The target is the biotin carboxyl carrier protein subunit of acetyl-CoA carboxylase from a Bacteroidota bacterium.

Target sequence: MEILKVDDVAYTTLLTKKFRERKKYEPNDPKKVTAFIPGTIVGVSIKKGSKVNANDKLIALEAMKMVNQVATPMDGVVKKVYVKVGDIVAKNQLLLELE

Starting minibinder: SPAEERERIIRLQAQQIKNQIEPVRNYVYNLLRDARAGGDPAEIRRRKRILTEILEDDKEQLFSLFERSKDPETRRKIEELMREAQRLIRMLQQ

Nothing here was measured: every structure and every effect on binding is a model's prediction.

Round 1. What is your best estimate: does the binder edit pair I50E/D57E strengthen, weaken or preserve binding?

Prediction: Strengthens, by this estimate. On the binder's second helix, E57 keeps the salt bridge to target K91 and also reaches target Y25, plausibly because glutamate is one carbon longer than aspartate. E50 lies against target M64, as isoleucine did. Neither edit can be credited alone, and both enter the parent, the best design so far, on which each new round builds.

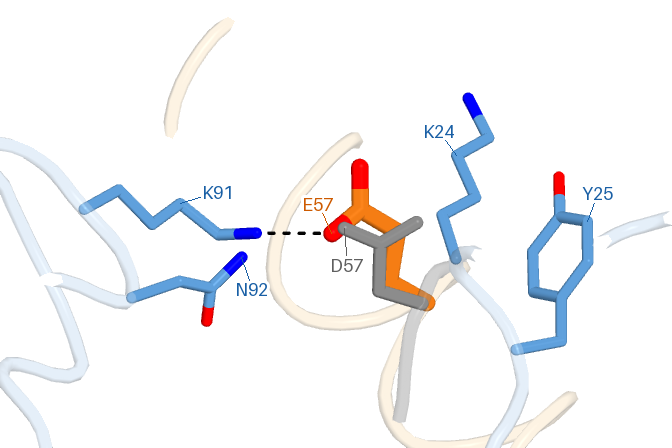
D57E near target Y25 and K91, with the old side chain gray, the new one orange and target residues blue. Dashes in these pictures mark polar contacts in a single prediction; the text follows the consensus of the predictions, so the two can differ.

Round 2. Hypothetically, would Q16Y/Q20E make this binder worse or better at binding?

Prediction: Worse. On the first helix, Q16 hydrogen-bonds to the backbone of target K32. Tyrosine trades that bond for bonds to target T34 and extra packing, while E20 stays against target F36. More contacts need not mean a better fit, and the parent stays.

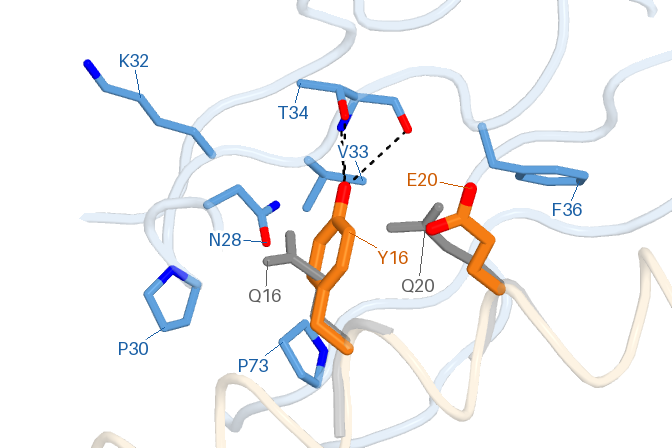
Q16Y/Q20E with target K32, T34, F36 and P73.

Round 3. Would Q13I/E60F tighten or loosen the grip on the target?

Prediction: Loosen it, considerably. Isoleucine has no polar group to keep Q13's hydrogen bond to the backbone of target N28. Binder position 60 leaves target Y25 for Y11 and F19, and binder Q61 and L65 lose their hold on target P27. Either edit could be responsible, and both are dropped.

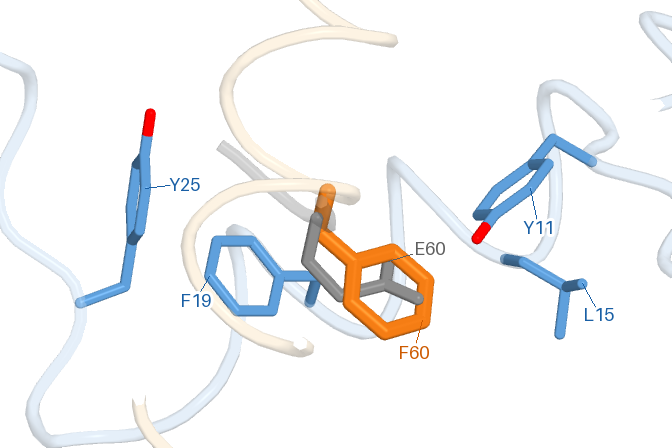
E60F with target Y11, F19 and Y25.

Round 4. Can you tell how binding shifts, if at all, with I9L/Q15N/E60G?

Prediction: It shifts upward. L9 settles against target P30, which isoleucine only grazed. N15 keeps the hydrogen bond to target N55 and bonds to the backbone of target P73, where glutamine simply packed, suggesting that the shorter amide fits better. G60 gives up most of the contact with target Y25. Their contributions cannot be separated, and all three join the parent.

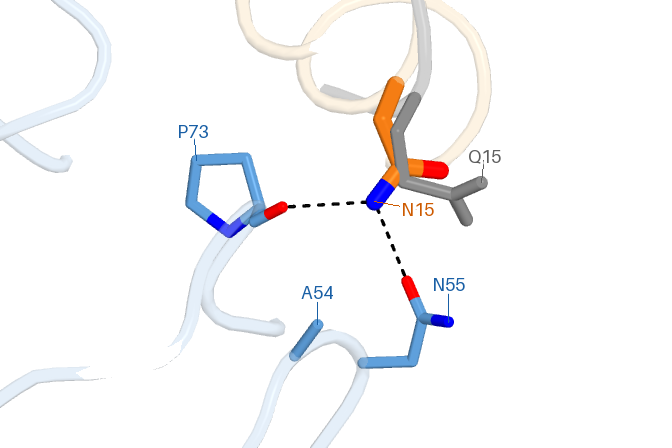
Q15N beside target A54, N55 and P73.

Round 5. Does Q16Y on its own outperform the parent at binding?

Prediction: No, it underperforms. Tyrosine again bonds to target T34 and touches target N28, V33 and P73, but loses the bond to the K32 backbone. With no second edit to blame, the likely lesson is that a slim amide suits this site better than a bulky ring. Q16 stays.

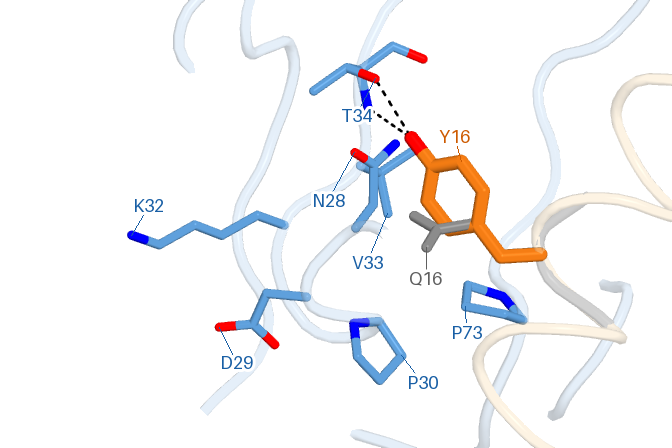
Q16Y among target N28, K32, V33, T34 and P73.

Round 6. Is Q16E expected to enhance or reduce affinity?

Prediction: Expected to reduce it sharply. Glutamate has nearly glutamine's shape and still rests on target P73, but the bond to the target K32 backbone disappears. A carboxylate cannot donate a hydrogen bond as an amide can, which may explain the loss. The edit is discarded.

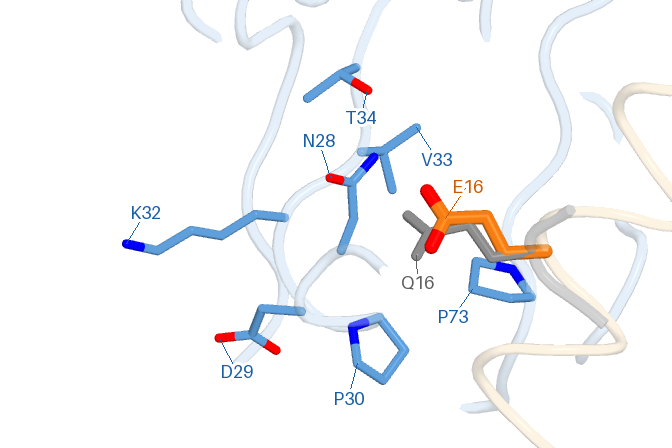
Q16E with target D29, K32 and P73.

Round 7. By your estimate, does Q16Y/Q61G/E79Q strengthen, weaken or preserve binding?

Prediction: Weakens it greatly, by this estimate. The variant cannot be placed reliably on the target, so its contacts are unknown. In the parent, Q61 lies against target Y25 and P27, while E79 has no lasting partner. Removing the Q61 side chain may compound the cost of Q16Y. None of the edits is kept.

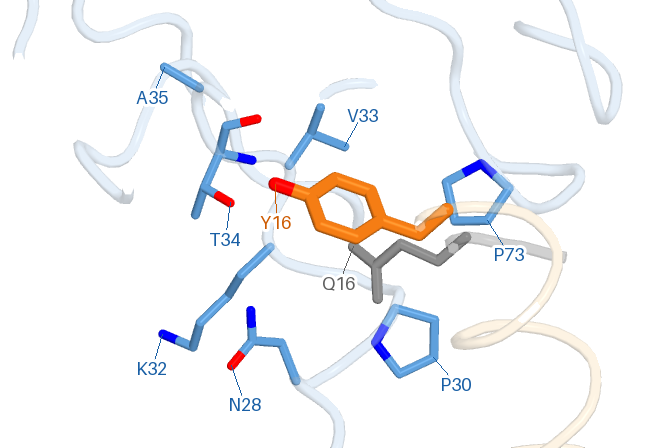
Q16Y, with the variant laid onto the parent's pose, near target K32, T34 and P73.

Round 8. Would F66S, hypothetically, make binding worse or better?

Prediction: Neither better nor worse. Neither phenylalanine nor serine touches the target consistently here, which probably explains why so large a chemical change matters so little. The parent keeps F66.

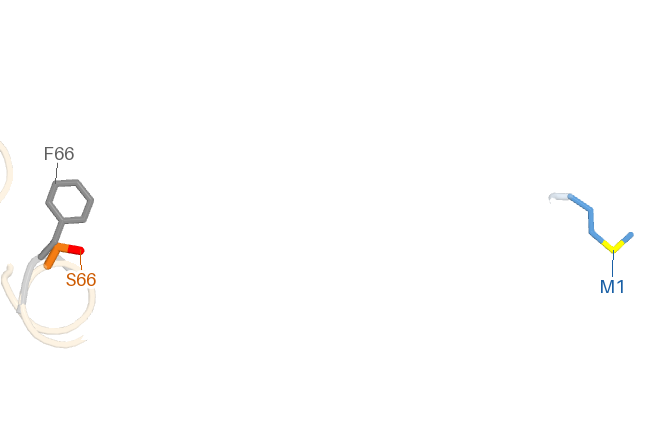
F66S with target M1.

Round 9. Would N15H/E50Q/E57D tighten or loosen the grip?

Prediction: Loosen it, by a lot. No dependable bound arrangement emerges. In the parent, N15 bonds to target N55 and P73, E57 engages target Y25 and K91, and E50 has no stable contact. A ring at 15 or a shorter acid at 57 could disturb the fit, but the cause is unresolved. The parent stands.

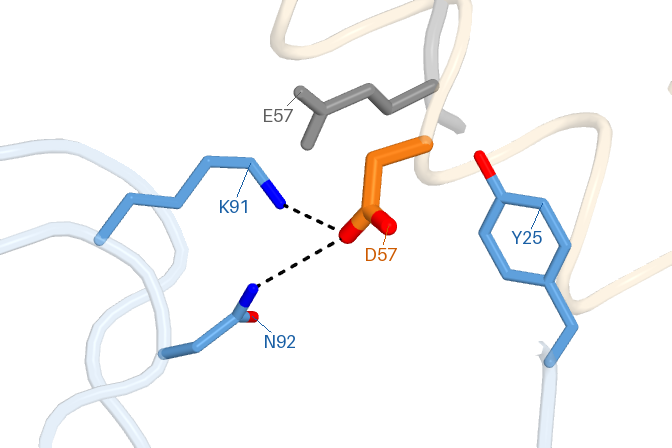
E57D near target Y25, K91 and N92.

Round 10. How does binding shift, if at all, with Q13K/E57F/E79L?

Prediction: It shifts downward. K13 gains a salt bridge to target E26 but loses the bond to the target N28 backbone. F57 lies against target K24 and Y25, giving up the salt bridge to K91, and position 79 remains out of steady contact. The new interactions apparently fail to repay the old, so the edits are dropped.

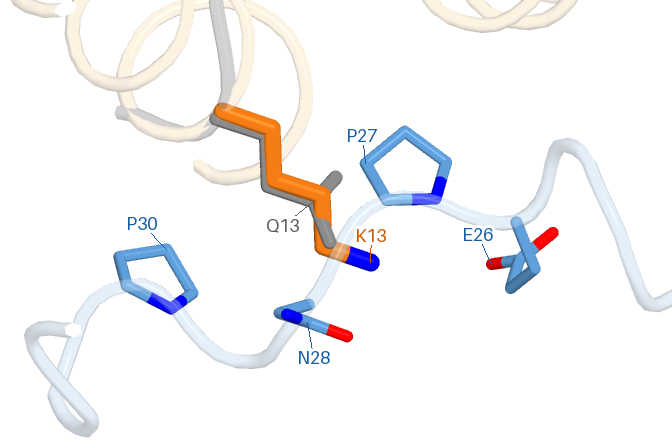
Q13K with target E26, P27, N28 and P30.

Round 11. Does the Q13E variant outperform the parent?

Prediction: No, it underperforms badly. E13 touches target N28 and P30 but loses the N28 backbone bond and the contact with P27. Binder L9 also comes away from target P30. Isoleucine, lysine and glutamate all forfeit that bond, suggesting that the amide matters here. Q13 stays.

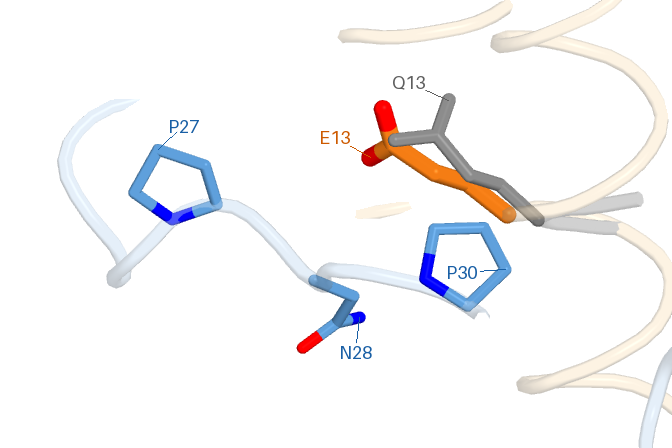
Q13E beside target P27, N28 and P30.

Round 12. Is N15D/R47V/E56Q expected to be affinity-enhancing or affinity-reducing?

Prediction: Expected to be strongly reducing. D15 loses the bonds to target N55 and P73, and nearby binder Q16 and N19 lose theirs to the target backbone. V47 still meets target M64, and position 56 remains marginal. Replacing a hydrogen-bond donor with a charge at 15 is the likeliest cause, though it is not isolated. Nothing carries forward.

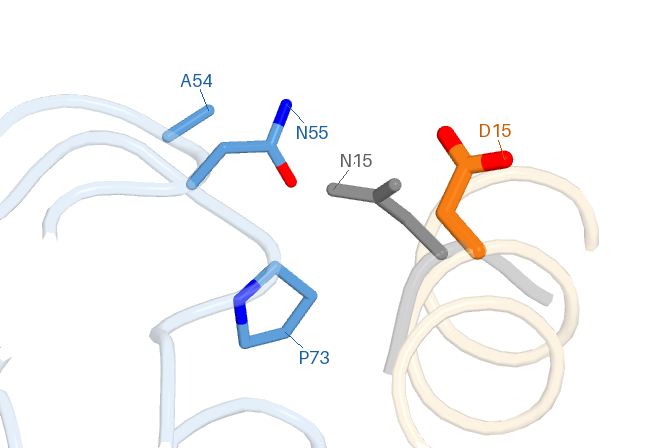
N15D with target A54, N55 and P73.

Round 13. What is your estimate for P23I/F63I: stronger, weaker or preserved binding?

Prediction: Weaker, by this estimate. I23 touches target F36 and N68, as proline did, while position 63 moves from target M1 and R22 to L15. The binder shifts on the target, and its N19 loses target A71 and T72. That displacement may be the cost, though either edit could cause it. Both are set aside.

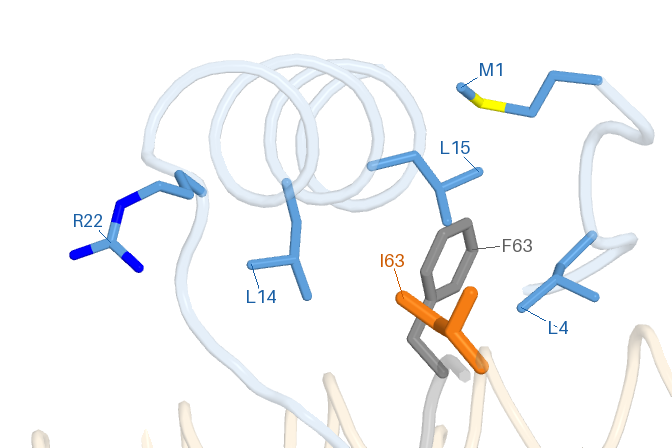
F63I with target M1, L15 and R22.

Round 14. Hypothetically, would Q16I/G60Y/R68Y make this a worse binder or a better one?

Prediction: Much worse. I16 packs against target N28, P30 and P73, but its side chain cannot bond to the K32 backbone. Y60 finds target L15, K18 and R22, while position 68 stays peripheral. Binder L9 and Q13 both lose target P30. This fits the earlier Q16 results without isolating that edit, and the parent is unchanged.

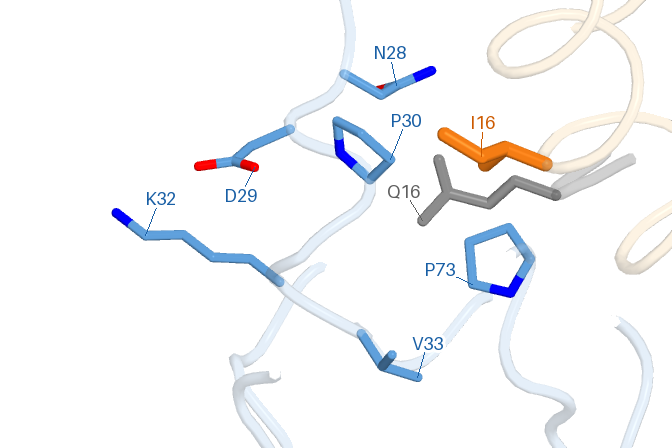
Q16I among target N28, P30, K32 and P73.

Round 15. Would N15D/R68S tighten or loosen the hold on the target?

Prediction: Loosen it, markedly. Aspartate again loses the hydrogen bonds to target N55 and P73. Serine makes no lasting contact, but R68 only brushed target P27, so suspicion falls mainly on N15D. Neither edit is kept.

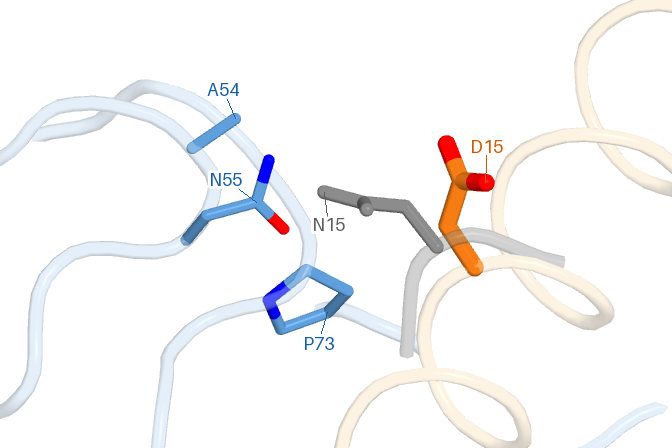
N15D near target N55 and P73.

Round 16. Can you say how binding shifts, if at all, with E57L?

Prediction: It doesn't shift appreciably. Leucine loses the salt bridge to target K91 but stays against target Y25, and binder Q61 gains a bond to the backbone of target E26. The salt bridge thus seems replaceable, perhaps because water competes for such charges or because the new bond compensates. The parent retains E57.

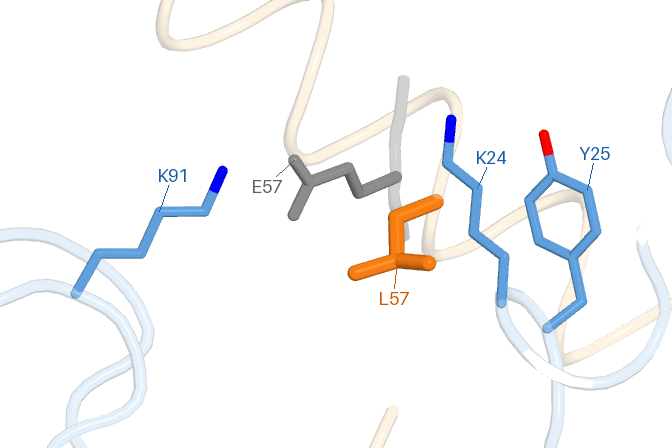
E57L with target K24, Y25 and K91.

Round 17. Does F63M outperform the parent at binding?

Prediction: No, they perform alike. Phenylalanine touches target M1 and R22, whereas methionine finds no regular partner, so those contacts appear to contribute little. F63 stays.

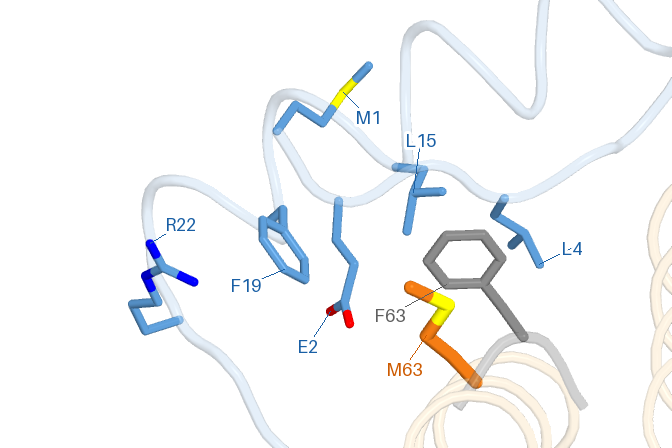
F63M with target M1, L15, F19 and R22.

Round 18. Is Y27L expected to raise or lower affinity?

Prediction: Expected to raise it. Leucine keeps the contacts with target M64, M66 and N68, while giving up target F36, I37 and A63 and a bond to the L61 backbone. Binder E50 regains target M64, although binder R47 now sits near the like charge of target K65. The contacts alone do not explain the gain, but a compact nonpolar side chain may nest better against the methionines. Y27L joins the parent.

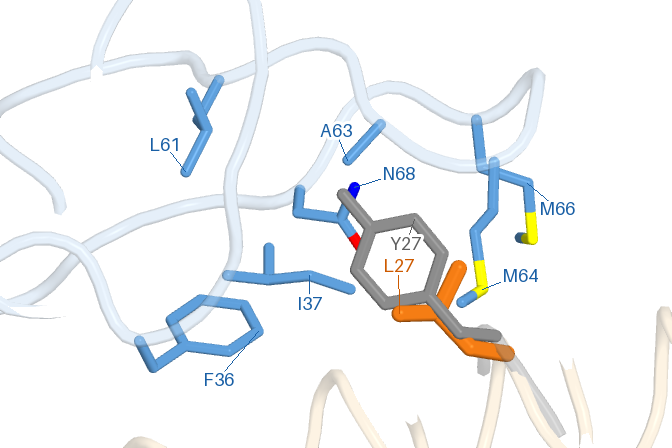
Y27L among target F36, I37, M64, M66 and N68.

Round 19. By your best estimate, does L27H strengthen, weaken or preserve binding?

Prediction: Weakens, by this estimate. Histidine keeps leucine's contacts with target M64, M66 and N68 and adds a hydrogen bond to N68. Like tyrosine, it brings a ring with a polar group to a largely greasy patch, which seems to prefer leucine's aliphatic shape. L27 stays.

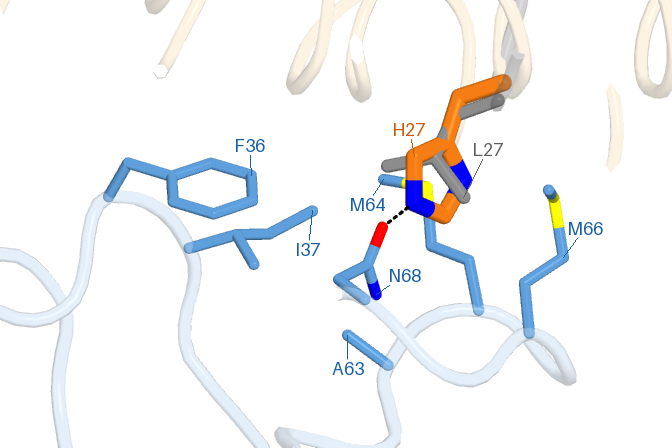
L27H beside target M64, M66 and N68.

The best design is the one from round 18. It carries I9L/Q15N/Y27L/I50E/D57E/E60G and is predicted to bind far better than the start, through a confidently modelled interface.

Final sequence: SPAEERERLIRLQANQIKNQIEPVRNLVYNLLRDARAGGDPAEIRRRKRELTEILEEDKGQLFSLFERSKDPETRRKIEELMREAQRLIRMLQQ

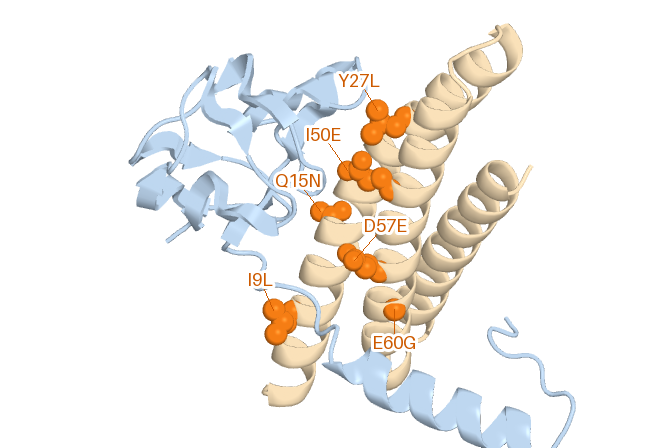
The whole final complex, with the target pale blue, the binder pale orange and side chains that differ from the start as orange spheres.

Against this target, the predictions favor neutral amides along the binder's first helix. Q16 bonds to the backbone of target K32, N15 to target N55 and the P73 backbone, and N19 to target N55 and the T72 backbone. Single edits support glutamine at both 13 and 16, although Q13's bond to target N28 is not evident in the final design, where it rests on target P27. The case for N15 comes from combined edits, and N19 is untested.

Around these amides, the predictions favor nonpolar packing, most clearly leucine at binder position 27 against target M64 and M66. In the final model, binder L9 and L12 cover target P30, binder P23 and V24 meet target F36, and binder L51 and I54 meet target M64 and I37, though none of these is tested alone. Binder Q61 lies against target Y25 and P27. Position 57 accepts glutamate or leucine, and positions 63 and 66 tolerate the single edits tried.

The predictions argue against acids at binder positions 13, 15 and 16, against bulky or nonpolar replacements for Q16, and against polar rings at 27. They also warn against judging an edit by the contacts it adds, since both Q16Y and L27H make new hydrogen bonds yet lower predicted binding.